User: What is the target, and where does the antibody sit on it?

Advisor: It is the sulfur carrier subunit of molybdopterin synthase from Phycisphaerae. The modelled site covers several strands, with neighboring loops and a little helix.

User: The target sequence is: MKVDVLLFAQLADAVGARSLSVDMADGATVDDVMTRLAETHEPIRVMRETIAVALDERYVGEGTRVRDGCTLALIPPVSGG

The starting antibody Fv is: VH: EVQLVESGGGLVQPGGSLRLSCAASGYTGSNDYLNWVRQAPGKGLEWVGDIYPSLGITNYNQNFKDRFTISRDKSKNTAYLQMNSLRAEDTAVYYCARMTATIINDIYPVYWGQGTLVTVSS VL: DIQMTQSPSSLSASVGDRVTITCRASESVSDESRNHLNWFQQKPGKAPKLLIYSASSLQSGVPSRFSGSGSGTDFTLTISSLQPEDFATYYCHQNLKTEAAFGQGTKVEIK

How should I read the results?

Advisor: All structures and outcomes here are computed predictions, so real binding may differ. H: and L: mark the antibody's heavy and light chains, and target residues have no prefix. Numbering runs sequentially along each chain. Each variant is compared with the baseline, the best design so far.

User: What does L:L96→P do?

Advisor: Predicted binding is weaker, so leucine stays. In CDR-L3, it rests against A17 and makes a backbone hydrogen bond with R18. Proline keeps that bond and adds one to S19, but the A17 contact goes, as does the backbone bond from L:T98 to R18. Its rigid ring may suit this loop poorly.

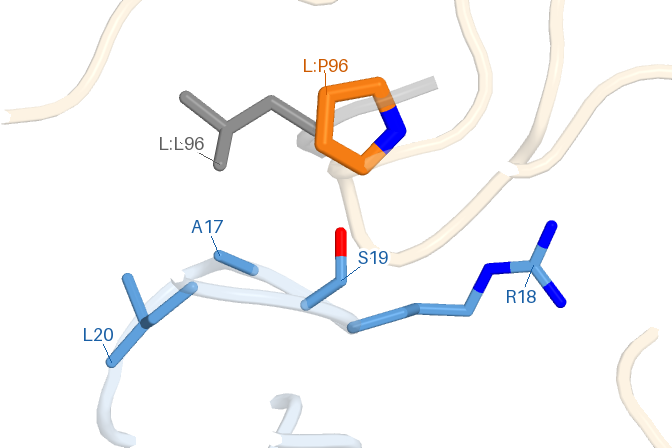
L:L96→P beside A17, R18, S19 and L20, with the old side chain gray, the new one orange and target residues blue. These views use one predicted model apiece and draw its polar contacts as dashes; the description keeps to bonds found in a majority of the models.

User: And H:D50→R?

Advisor: Predicted affinity decreases sharply. This CDR-H2 aspartate forms a salt bridge with R18, and with arginine the antibody cannot be placed reliably. Repulsion between two positive charges is the likely cause.

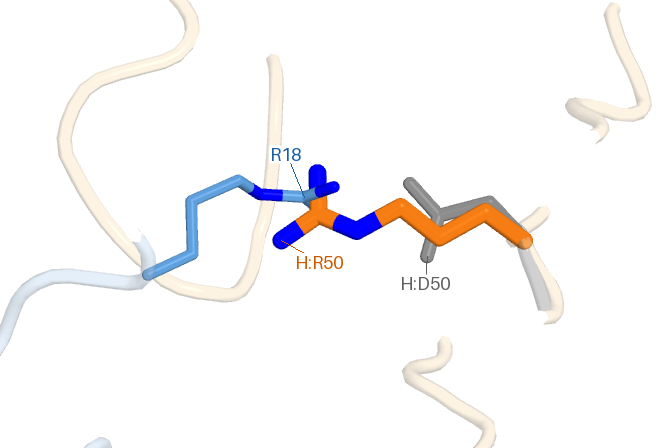
H:D50→R near R18, with the variant overlaid on the baseline pose.

User: What about H:T102→V together with L:D31→N?

Advisor: The calculation favors the pair, which enters the baseline. In CDR-H3, valine lies against D4 as threonine does. In CDR-L1, asparagine trades contacts with L20 and S21 for a hydrogen bond to the S19 backbone. H:Y33 gains packing against R18, while L:R34 loses its D4 salt bridge and S21 contacts. Neither mutation can be credited alone.

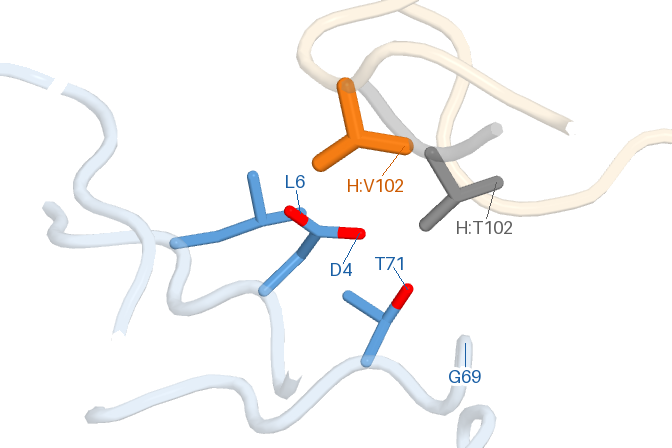
H:T102→V with D4, L6, G69 and T71.

User: How does H:L55→F fare?

Advisor: Predicted binding is stronger, and phenylalanine is carried forward. Leucine at this CDR-H2 position touches F8 and I75. The ring keeps both and also reaches A54, E57, Y59 and A73. Fuller coverage of this largely hydrophobic patch probably explains the gain, even though L:N31 loses its bond to S19.

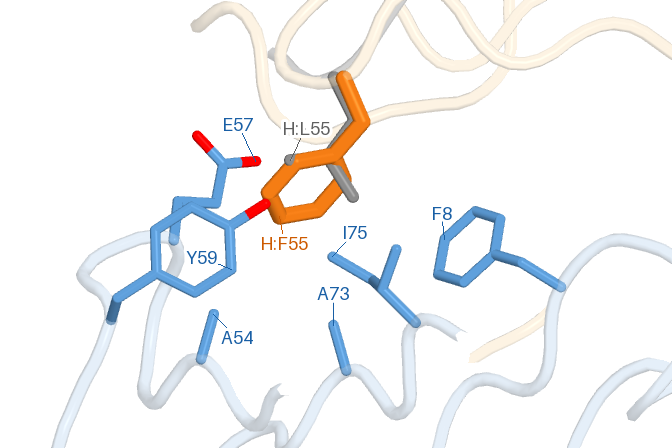
H:L55→F among F8, A54, E57, Y59, A73 and I75.

User: What happens with L:L96→S?

Advisor: Predicted affinity is about the same, so the baseline stands. Serine gives up the A17 packing but keeps the backbone bond with R18. That suggests the backbone matters more here than the side chain, and that proline's cost lies in something other than losing A17.

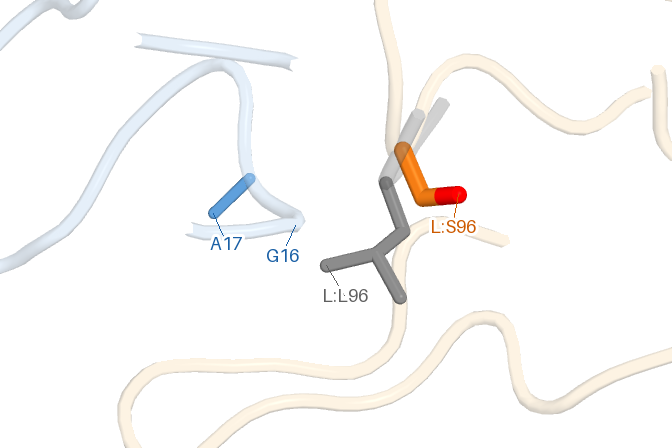
L:L96→S beside G16 and A17.

User: And H:Y33→R?

Advisor: It is strongly disfavored by the calculation. The CDR-H1 tyrosine leans on R18, whereas the arginine variant has no dependable bound arrangement. Positive charge near R18 may again be responsible, though losing the ring could also matter.

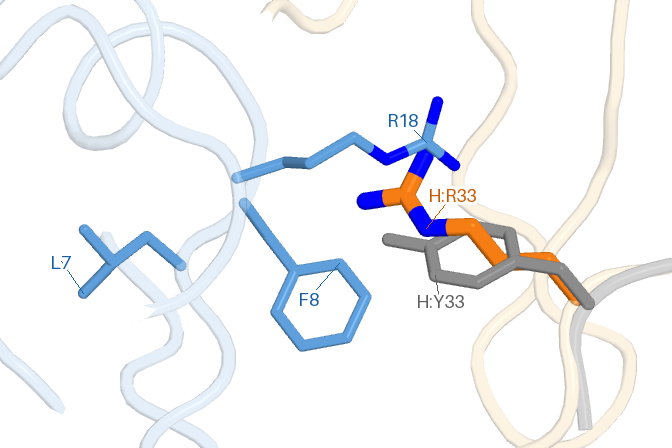
H:Y33→R near L7, F8 and R18, with the variant overlaid on the baseline pose.

User: What does H:N105→K change?

Advisor: Predicted binding is essentially unchanged, and asparagine stays. It contacts G69 from CDR-H3, while lysine only grazes that residue. This contact seems to contribute little.

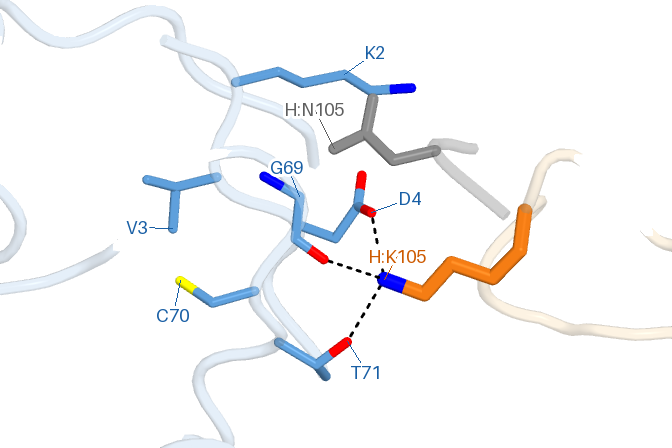
H:N105→K with K2, D4, G69 and T71.

User: What about H:Y33→P with L:N31→D?

Advisor: Predicted binding is much weaker, so neither is kept. Proline loses the tyrosine's R18 packing and finds no lasting contact. The restored aspartate returns to L20 and S21. Nearby, L:E32 exchanges its H41 hydrogen bond for a salt bridge with R36 and approaches the like-charged D23, while H:Y52 loses its bond to E57. Removing the tyrosine is a plausible cause, but the two effects cannot be separated.

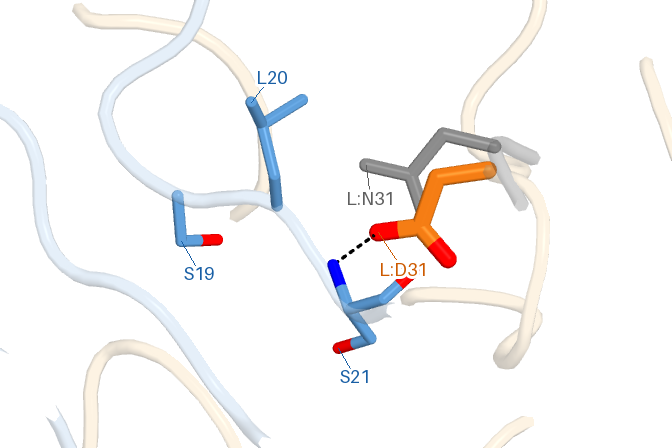
L:N31→D beside S19, L20 and S21, with the baseline antibody overlaid on the new pose.

User: How about H:I57→M?

Advisor: The calculation has no clear preference, leaving isoleucine in place. Both side chains meet F8 from CDR-H2, so either hydrophobic shape appears adequate.

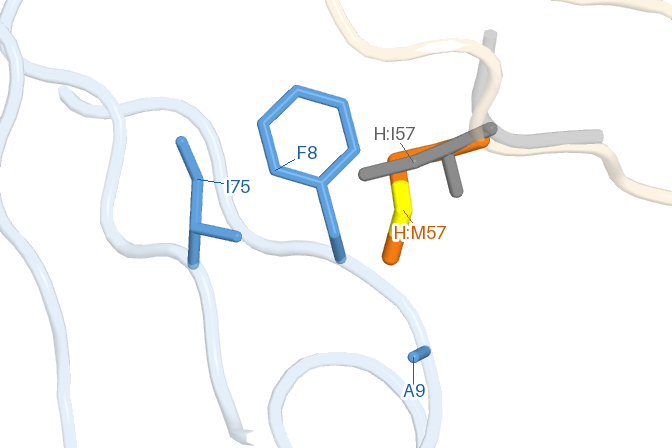
H:I57→M with F8, A9 and I75.

User: And H:D50→W combined with H:V102→L?

Advisor: Predicted affinity decreases greatly. Tryptophan removes the R18 salt bridge and merely brushes F8 and R18. Leucine touches D4 and T71 as well as L6, valine's contact in this baseline. The lost charge pair is the likelier culprit, although neither mutation is tested alone.

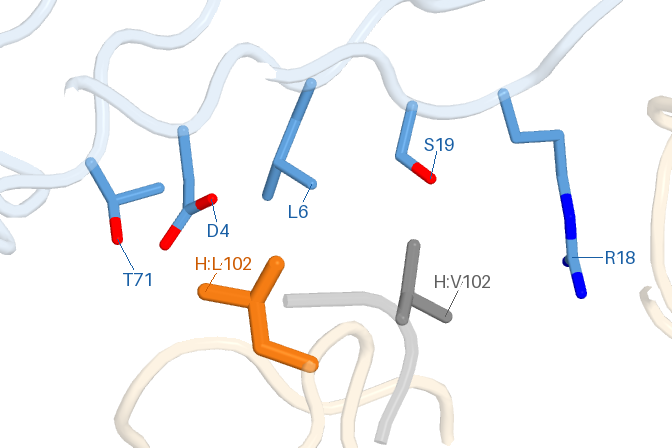
H:V102→L with D4, L6, R18, S19 and T71.

User: What does H:N105→Y do?

Advisor: Predicted affinity holds roughly level, and the baseline is retained. Tyrosine loses G69 and settles on nothing else in the target, again suggesting a peripheral position.

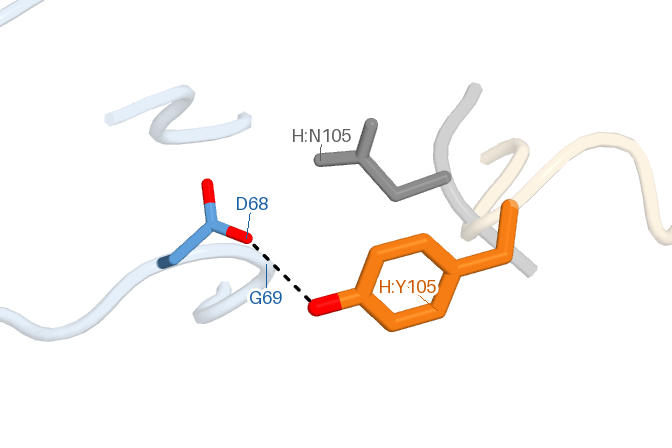
H:N105→Y near D68 and G69, with the baseline antibody overlaid on the new pose.

User: What about H:F55→M?

Advisor: The calculation heavily disfavors it. Methionine still reaches E57, Y59 and I75, but loses F8, A54 and A73. The hydrogen bonds from H:Y52 and H:S54 to E57 also disappear. A flexible hydrophobic chain apparently cannot replace the broad, flat ring.

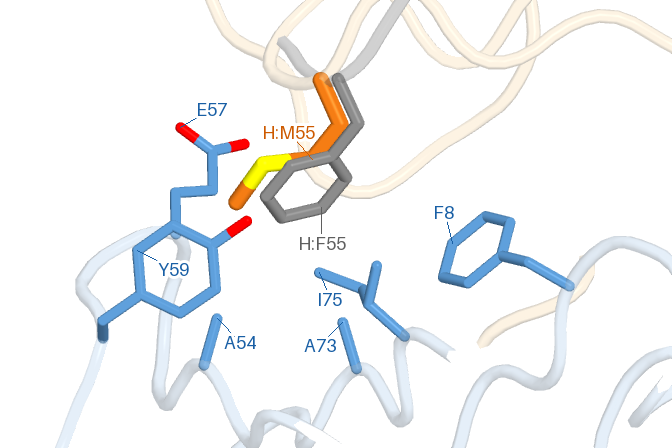
H:F55→M among F8, A54, E57, Y59, A73 and I75.

User: And H:F55→R?

Advisor: Predicted binding is far weaker. Arginine hydrogen-bonds to Y59, but its packing shrinks to Y59 and I75. The new bond probably cannot repay the lost nonpolar contact.

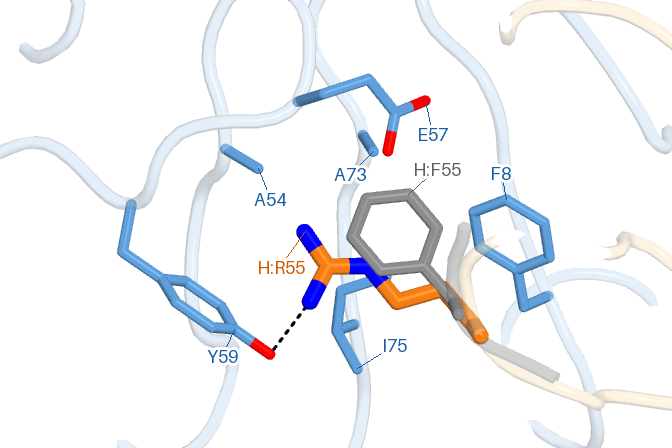
H:F55→R among F8, A54, E57, Y59, A73 and I75.

User: How does L:A100→L fare?

Advisor: Predicted affinity increases, making this variant the baseline. The CDR-L3 alanine scarcely reaches R18, while leucine sits against it, plausibly using the nonpolar stretch of the arginine side chain. L:T98 also gains contact with A12 and a backbone bond to R18, and H:A101 meets L6.

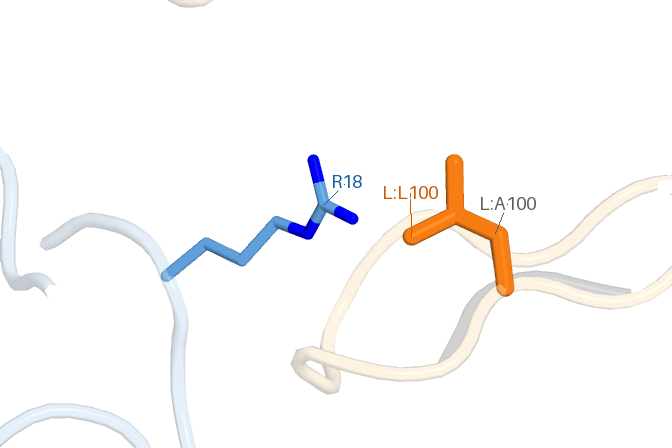
L:A100→L beside R18.

User: What does H:F55→M do on this baseline?

Advisor: Predicted binding is again much weaker. Methionine loses F8, A54 and A73, and both neighboring bonds to E57 vanish as before. The preference for phenylalanine holds in both backgrounds.

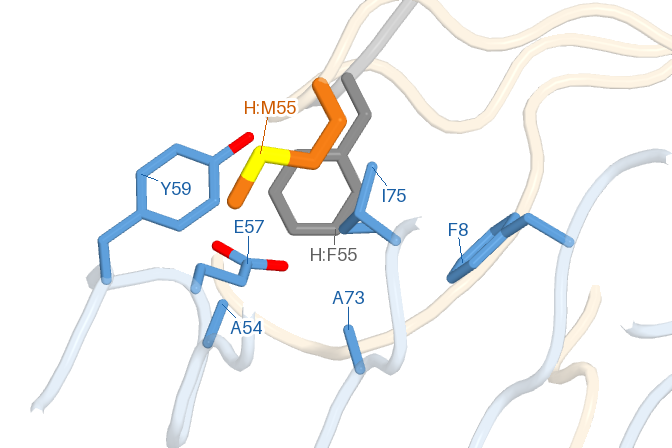
H:F55→M with F8, A54, E57, Y59, A73 and I75.

User: And H:F55→S?

Advisor: There is a large decrease in predicted affinity, so phenylalanine remains. Serine makes no consistent target contact, and H:Y52 and H:S54 lose their bonds to E57. It seems too small and polar for this patch.

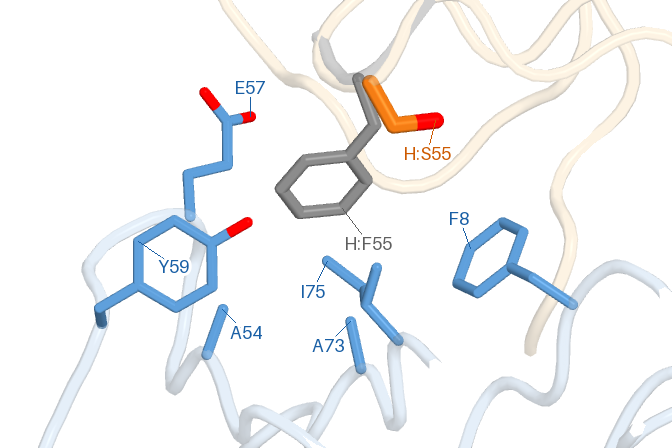
H:F55→S among F8, A54, E57, Y59, A73 and I75.

User: Which design is best overall?

Advisor: The one carrying H:L55→F, H:T102→V, L:D31→N and L:A100→L. Its predicted binding is much stronger than the starting antibody's, and its interface is modelled with confidence.

Its sequence is: VH: EVQLVESGGGLVQPGGSLRLSCAASGYTGSNDYLNWVRQAPGKGLEWVGDIYPSFGITNYNQNFKDRFTISRDKSKNTAYLQMNSLRAEDTAVYYCARMTAVIINDIYPVYWGQGTLVTVSS VL: DIQMTQSPSSLSASVGDRVTITCRASESVSNESRNHLNWFQQKPGKAPKLLIYSASSLQSGVPSRFSGSGSGTDFTLTISSLQPEDFATYYCHQNLKTELAFGQGTKVEIK

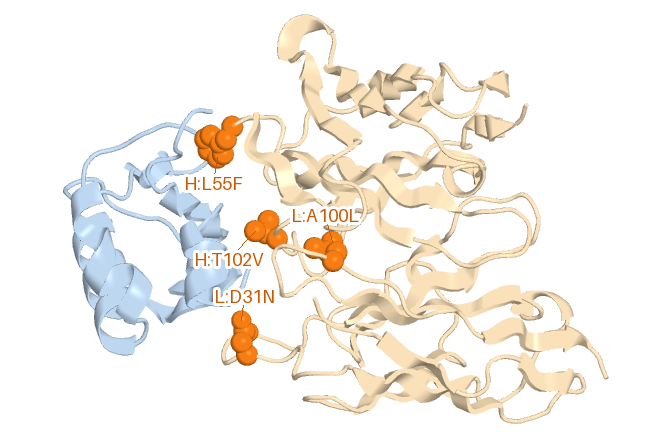
The final complex, with the target pale blue, the antibody pale orange and side chains that differ from the start as orange spheres.

User: What does this target want from a binder?

Advisor: The predictions favor two anchors. One is phenylalanine at H:55, covering the patch around F8, Y59 and I75, with H:Y52 and H:S54 bonding to E57 alongside. The other surrounds R18 with a negative charge at H:50, an aromatic ring at H:33, leucine at L:100 and backbone hydrogen bonds from CDR-L3.

H:V102 and L:N31 are favored as a pair. The calculation tolerates methionine at H:57, serine at L:96, and lysine or tyrosine at H:105. It argues against arginine beside R18, proline at L:96, and smaller, flexible or charged replacements for the ring at H:55.